An antibody Fv against RusA

A leucine on a helix of the target, the endodeoxyribonuclease RusA, lay among the aromatic rings of our starting antibody, with a histidine one turn away and lysines nearby. Every structure and every effect on binding you will meet here was computed, not measured.

The target: MHFYIDMKLPSLNEYINACRSSRYGGATFKAGIEDNIIHFIHKACLNKTLKPMGETPCELVITFFERTKKRDVDNIQSSVKFILDALQKAGILKNDSRRYVKQIYSTVKDADENRVLVEFANVE

The starting Fv: VH: EVQLQQSGGELAKPGASVKMSCKSSGYSSGFEFIHWAKQAAGAGLEWIGYIRPYNGITAYNAAFKGKATLAADKSSSTAYMAAAALTSEDSAVYYCARSDYDDYDYWGQGTTLTVSS VL: DVLMTQAPLTLPVSLGDQASISCRSSQALQDSDGEVYLEWYLQKPGQSPALLIYKGSNRASGVPDRFSGSGSGTDFTLKISRVEAEDLGVYYCFQFMHFPFTFGGGTKLEIK

A model of the two together, with the target as the first chain:
Amino acid sequence: MHFYIDMKLPSLNEYINACRSSRYGGATFKAGIEDNIIHFIHKACLNKTLKPMGETPCELVITFFERTKKRDVDNIQSSVKFILDALQKAGILKNDSRRYVKQIYSTVKDADENRVLVEFANVE
Amino acid sequence: EVQLQQSGGELAKPGASVKMSCKSSGYSSGFEFIHWAKQAAGAGLEWIGYIRPYNGITAYNAAFKGKATLAADKSSSTAYMAAAALTSEDSAVYYCARSDYDDYDYWGQGTTLTVSS
Amino acid sequence: DVLMTQAPLTLPVSLGDQASISCRSSQALQDSDGEVYLEWYLQKPGQSPALLIYKGSNRASGVPDRFSGSGSGTDFTLKISRVEAEDLGVYYCFQFMHFPFTFGGGTKLEIK
């Protein structure tokens, strides 16, 4: 089971800059990113390719496809936070505790387009 | 089996508001989507938006923002659509439709709204 | 908004004929996996729409094998190999790749 986020997710630096722009700038920025991710989740659900995990534990494999080499890996991978929060808000994960998410594997790959692949692996 | 029962037809005056209902019965995952669509007489279908009763998250067609408001009551398995500031152009059949995991979409029978001039 | 253009608008046929209905979108309806976000619906006279085809080519449960969907990108086709009286009505394509979700204008299948 998997889905794509067909967009470039923000870096850690962009999030920090939003947090510094105003008292509520970080919260507004985070909510906007999560809403975008939720819409990709919802489209996958509507197309019957993604469903709630329920009580089933999983491992997450997250691949960031980057069109350029300009961003540092740790800044790119910070967006795992937004992905997990969106998965919880959309009801795919009950929460991100180790009862439900046993591991998160995150990688960055060069590609022709910016996007993110999120995969749900079975726990064995 | 899944069934969607919509509320009865409505006759309204211009400027009024209406609230119509869509009650689901049968199996539910609890995570379904309830869509709403409009079909004016002799016209095609127009997507209004959806709501997820689980968490109340909605998406709207911008053409219906400010016109339509979607709501849901999980305890009664009922979704609602309210329409405000009615005009004769709001006269149509309104459908609800349910999308769920591992199941096909089901449509309600439609609610006819007539806004008198 | 993604424009969904169906052709023809009206398709007169004799029973037993083959029918072909096209749907063209103004934007591609596939995700990065190549999954197609297009459905076909039939609205029979006096009835609600009913799903015929999902993911561009898959028949919904109970849909006869005389119905077939094909296409990719922006061009999609619904074919009926031998039209029966129960197939009469208005056919709609529907996309949910891009918000807002949009229907085609409809193709009325009627007896000649």

H: and L: mark the antibody's heavy and light chains, each numbered sequentially. Unprefixed residues belong to the target.

We began with H:p.Arg52Tyr, H:p.Asn55Tyr, H:p.Asp100Ser and H:p.Asp102Gln. In CDR-H2, the arginine had hydrogen-bonded to His42 and the Ala90 backbone, and the asparagine to the Lys89 backbone. In CDR-H3, H:Asp100 had bonded to Lys48 through its backbone, and H:Asp102 had formed a salt bridge with Lys51. In terms of predicted binding, this was a long step backward. No reliable pose emerged; perhaps removing acids beside lysines contributed.

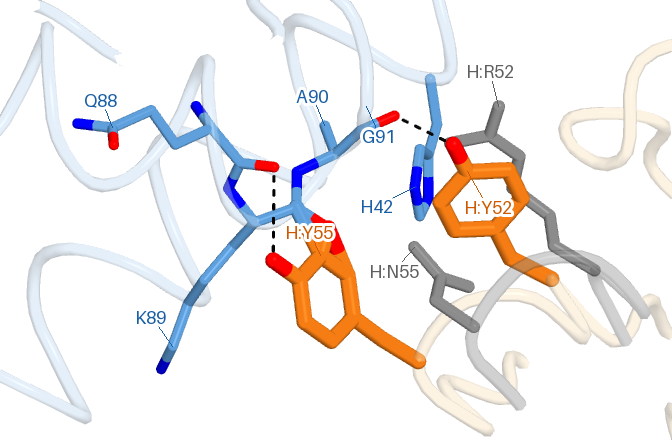
H:p.Asn55Tyr and H:p.Arg52Tyr near His42, Lys89 and Ala90, with old side chains gray, new ones orange and target residues blue. Each close-up shows one of several predicted models, with close polar atoms joined by dashes; only those that persist from model to model count as bonds in the text.

Next came H:p.Tyr101Arg, L:p.Asp31Arg, L:p.Ser32Asn and L:p.Tyr37Asp. H:Tyr101 had rested on Cys45, Lys51 and Pro52. In CDR-L1, L:Asp31 had grazed Asp6, L:Ser32 had bonded to Asp6 and Arg115, and L:Tyr37 had leaned on Lys43 and Asn47. The model said these mutations greatly weakened the interface. It could not settle on a complex, possibly because charges had replaced packing rings.

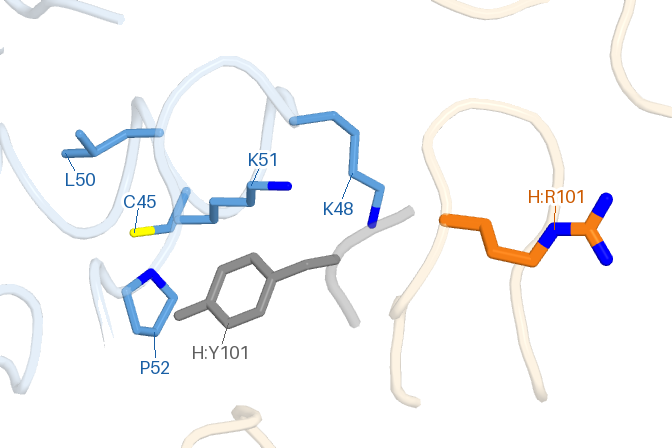
H:p.Tyr101Arg, overlaid on the earlier pose, near Cys45, Lys51 and Pro52.

Another mutant combined H:p.Asp102Lys, at the Lys51 salt bridge, with L:p.Tyr37Asp, beside Asn47, and L:p.Phe96Ile, whose CDR-L3 ring had covered Leu46 and Asn47. The predicted binding call was a heavy loss. Its placement was uncertain, though lysine facing lysine would plausibly repel.

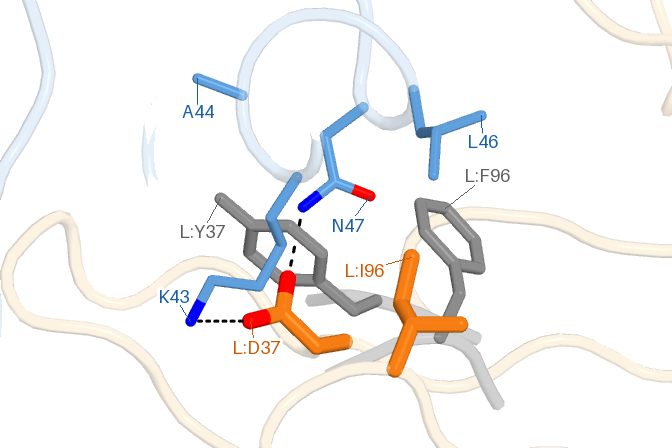
L:p.Tyr37Asp and L:p.Phe96Ile near Lys43, Leu46 and Asn47.

Then we had H:p.Phe33Leu, H:p.Ser99Thr, L:p.Tyr37Trp and L:p.Met97Leu. H:Phe33, in CDR-H1, had spanned His42, Cys45 and Leu46, while H:Ser99 had brushed Leu46 and Lys48. L:Tyr37 and the L:Met97 backbone had both met Lys43. With these mutations in place, modelled binding was much weaker than for the running best. No convincing pose appeared, suggesting that shape mattered as well as hydrophobicity.

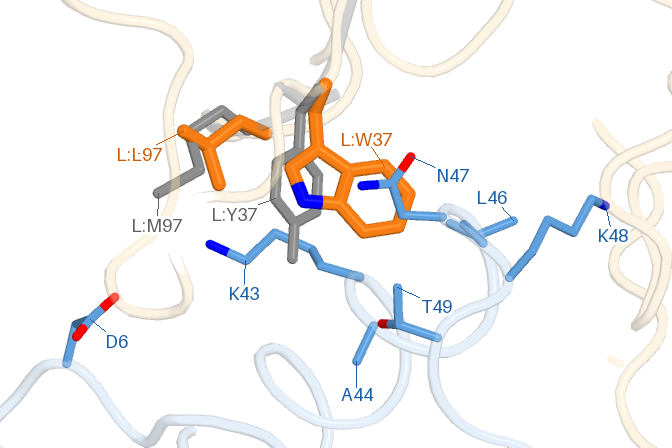
L:p.Tyr37Trp and L:p.Met97Leu, overlaid on the earlier pose, near Lys43 and Asn47.

H:p.Phe33Val and L:p.Phe96Leu replaced rings touching Leu46, and L:p.Asp31Trp added bulk where Asp6 had been just within reach. Here's what they did: they sharply lowered predicted affinity. The complex was unresolved; smaller side chains may have left Leu46 poorly covered.

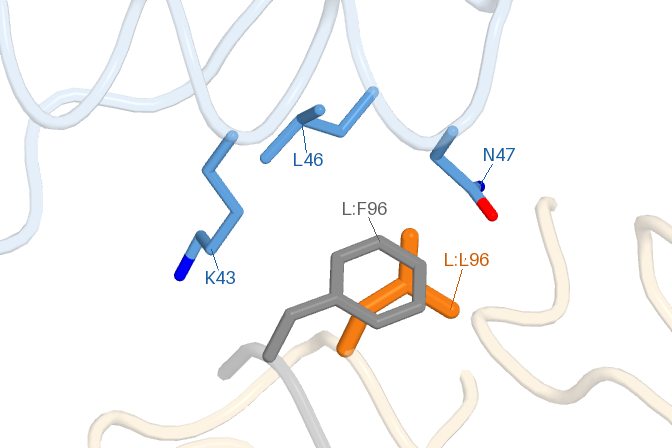
L:p.Phe96Leu near Lys43, Leu46 and Asn47.

The following mutant carried H:p.Arg52Lys, H:p.Ser99Tyr, H:p.Tyr101Leu and L:p.Ser32Gly. The old residues had touched, respectively, His42 and Ala90, the edge of Leu46 and Lys48, the patch around Pro52, and Tyr4, Asp6 and Arg115. What this produced was far weaker computed binding. Without a trustworthy pose we could blame no single mutation, so the starting design remained the running best.

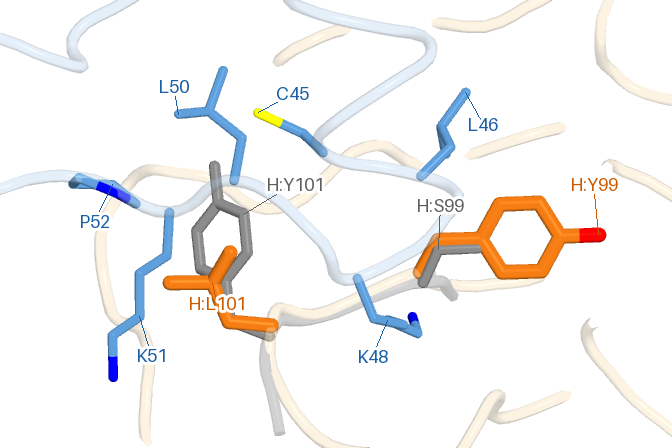
H:p.Tyr101Leu and H:p.Ser99Tyr, overlaid on the earlier pose, near Leu46, Lys48 and Pro52.

We turned to H:p.Tyr54His, L:p.Ser32Tyr and L:p.Met97Glu. The tyrosine had lain against Gly91, the serine against Tyr4 and Arg115, and the methionine's backbone had bonded to Lys43. In terms of predicted binding, this was a large improvement, and it became the running best. L:Tyr32 packed on Tyr4 and Arg115 and hydrogen-bonded to Asp6 and Glu113. L:Glu97 kept the backbone bond and added a salt bridge to Lys43. H:His54 had no stable contact, and the H:Asp105 bridge to Lys48 disappeared. The broader ring and matched charge probably helped, although neither was tested alone.

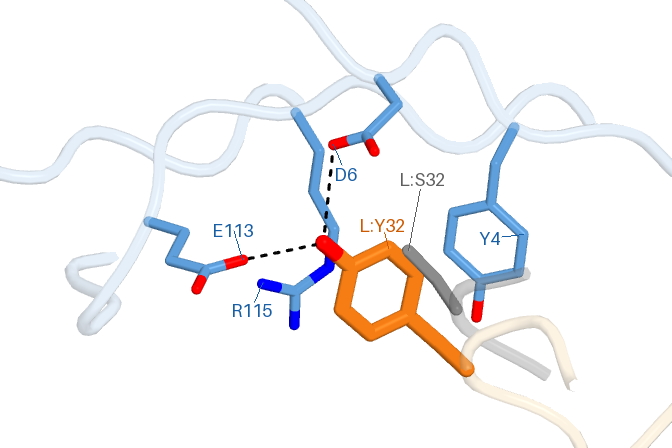
L:p.Ser32Tyr near Tyr4, Asp6, Glu113 and Arg115.

Onto that design went H:p.Phe33Ser, H:p.Tyr101Glu, L:p.Tyr32Asp and L:p.Val36Asn. The rings had covered Leu46, Lys51 and Tyr4, respectively, and the valine's backbone had bonded to Asn47. The model said the interface was severely weakened. It offered no dependable pose; lost aromatic packing and an acid near Asp6 were plausible causes.

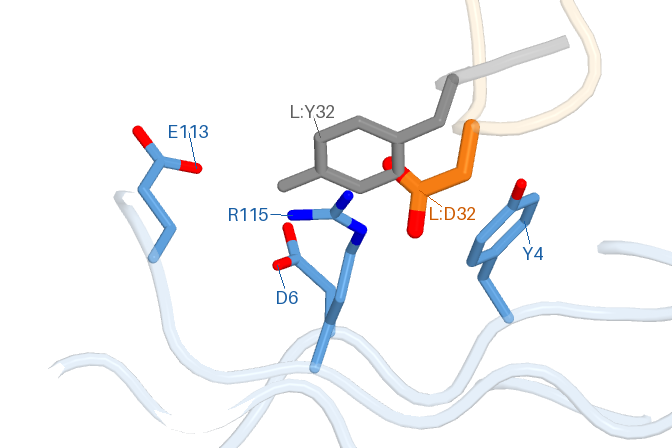
L:p.Tyr32Asp, overlaid on the earlier pose, near Tyr4, Asp6, Glu113 and Arg115.

H:p.Asp100Thr came alone, at a residue whose backbone had bonded to Lys48. The predicted binding call was a gain, and we carried it forward. Threonine made the same bond, so the contacts did not explain the difference. Perhaps its branched side chain steadied the loop.

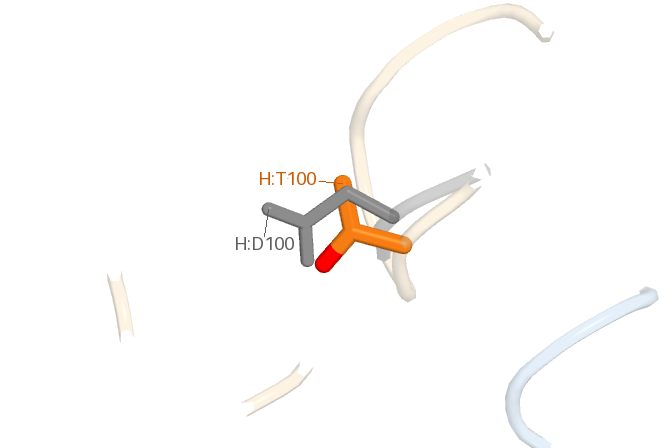
H:p.Asp100Thr, with no target residue close enough to draw.

L:p.Tyr37Leu exchanged the ring lying on Lys43 and Asn47 for an aliphatic side chain. With it in place, modelled binding was about the same as for the running best, which kept its tyrosine. Leucine packed against the same residues while neighbouring contacts shifted, suggesting that nonpolar bulk sufficed here.

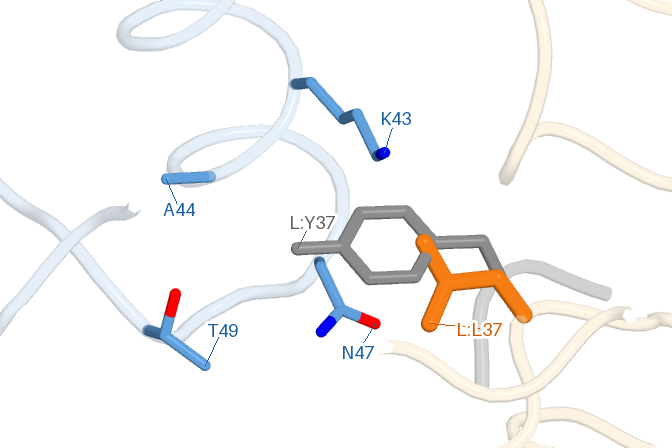
L:p.Tyr37Leu near Lys43 and Asn47.

Now take H:p.Arg52Tyr, H:p.Asp103Glu and L:p.Tyr37Asn. The arginine had held His42 and Ala90, the aspartate's backbone Lys48, and the tyrosine Lys43 and Asn47. Here's what the combination did: it cut predicted affinity substantially. H:Tyr52 packed on His42 and Ala90, keeping the hydrogen bond only to the latter, and H:Glu103 retained the backbone bond. L:Asn37 scarcely reached Asn47, and other CDR-L1 contacts vanished, so that loop may have loosened.

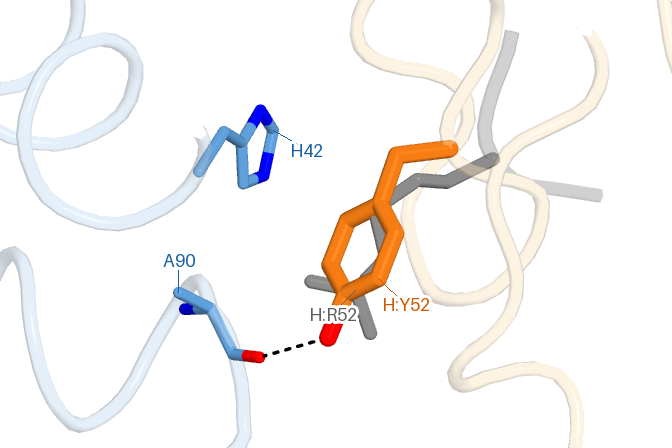
H:p.Arg52Tyr near His42 and Ala90.

H:p.Arg52Tyr then appeared by itself, again replacing the arginine that had bonded to His42 and Ala90. What it produced was weaker computed binding. The ring packed on both and still bonded to the Ala90 backbone, but apparently could not repay the missing His42 hydrogen bond.

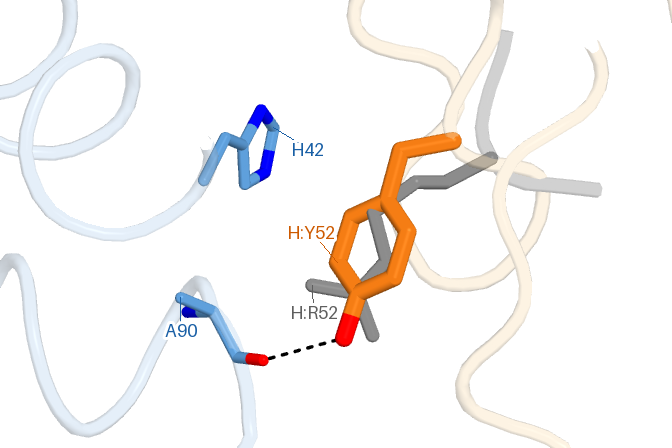
H:p.Arg52Tyr beside His42 and Ala90.

Another mutant joined H:p.Arg52Tyr, at His42, and L:p.Tyr37Asn, at Lys43 and Asn47, with H:p.Thr58Ala, where the threonine had made no lasting contact. In terms of predicted binding, it fell far behind the running best. H:Tyr52 sat as before, and H:Ala58 made no steady contact either. L:Asn37 now hydrogen-bonded to Asn47, yet the Lys43 packing and nearby CDR-L1 contacts were gone. Since H:p.Arg52Tyr alone had cost less, the small polar residue at L:37 was the likely additional burden.

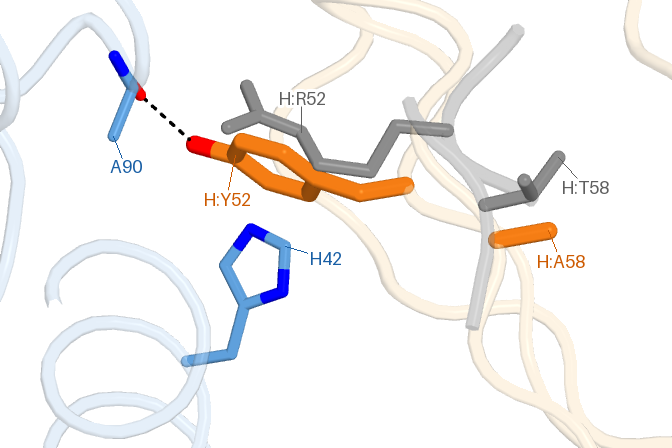
H:p.Arg52Tyr and H:p.Thr58Ala, with His42 and Ala90.

Consider H:p.Arg52Tyr with H:p.Asn55Asp, H:p.Asp103Glu and L:p.Gly56Ala. The first three old residues had bonded to His42 and Ala90, to Lys89, and to Lys48; the glycine, in CDR-L2, had no regular partner. The model said this set strengthened the interface, making it the running best. H:Asp55 hydrogen-bonded to His42 and packed on Lys89, while H:Tyr52 and H:His54 packed on Ala90. H:Glu103 kept its backbone bond, and L:Ala56 stayed off the interface. The aspartate may have supplied the His42 bond that tyrosine gave up, though no mutant isolated it.

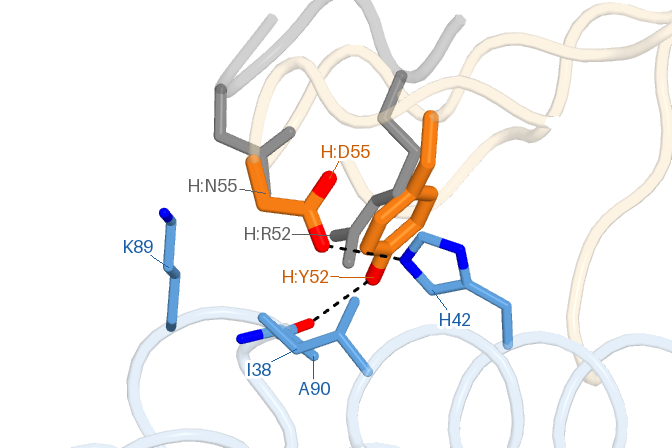
H:p.Arg52Tyr and H:p.Asn55Asp near Ile38, His42, Lys89 and Ala90.

From there came H:p.Tyr50Ile, H:p.Tyr101Asn and L:p.Phe96Leu. H:Tyr50 had bonded to His42 and covered Leu46, H:Tyr101 had lain across Cys45, Lys51 and Pro52, and the L:Phe96 backbone had bonded to Lys43. The predicted binding call was a major loss. No credible pose remained, perhaps because so much aromatic surface went at once.

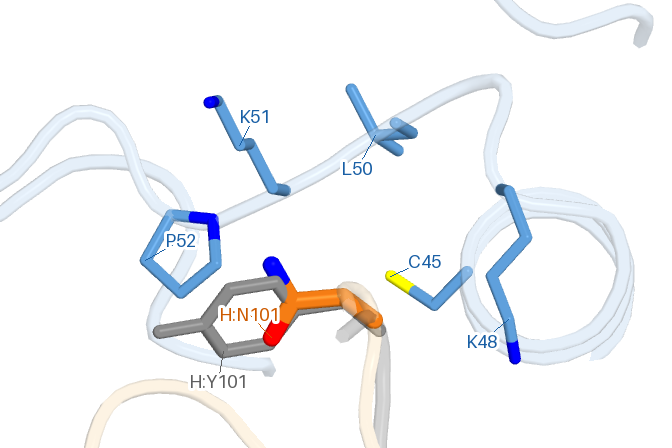
H:p.Tyr101Asn near Cys45, Lys51 and Pro52.

The best design overall therefore carried H:p.Arg52Tyr, H:p.Tyr54His, H:p.Asn55Asp, H:p.Asp100Thr, H:p.Asp103Glu, L:p.Ser32Tyr, L:p.Gly56Ala and L:p.Met97Glu. Its interface was modelled with confidence, and its predicted binding was far better than at the start.

Its sequence: VH: EVQLQQSGGELAKPGASVKMSCKSSGYSSGFEFIHWAKQAAGAGLEWIGYIYPHDGITAYNAAFKGKATLAADKSSSTAYMAAAALTSEDSAVYYCARSTYDEYDYWGQGTTLTVSS VL: DVLMTQAPLTLPVSLGDQASISCRSSQALQDYDGEVYLEWYLQKPGQSPALLIYKASNRASGVPDRFSGSGSGTDFTLKISRVEAEDLGVYYCFQFEHFPFTFGGGTKLEIK

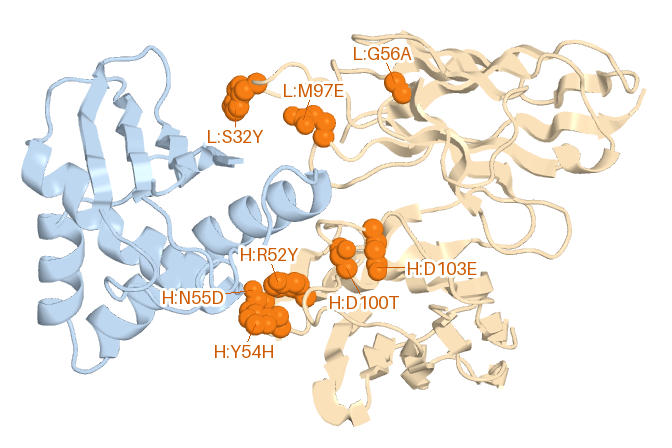
The final complex, with the target pale blue, the binder pale orange and side chains differing from the start as orange spheres.

So what did this target want? The predictions favored aromatic cover over His42, Cys45, Leu46 and Pro52, from H:Phe33, H:Tyr50, H:Tyr101 and L:Phe101. They favored hydrogen bonds to His42 from H:Tyr50 and either H:Arg52 or, alongside H:Tyr52, H:Asp55. Further out, they preferred threonine at H:100, accepted tyrosine or leucine at L:37, and favored tyrosine at L:32 over Tyr4 and Arg115 together with glutamate at L:97 facing Lys43.

They argued against H:p.Arg52Tyr on its own and, from combined mutations only, against small polar residues at L:37, a positive charge facing Lys51, and giving up the rings at H:33, H:50, H:101 or L:96.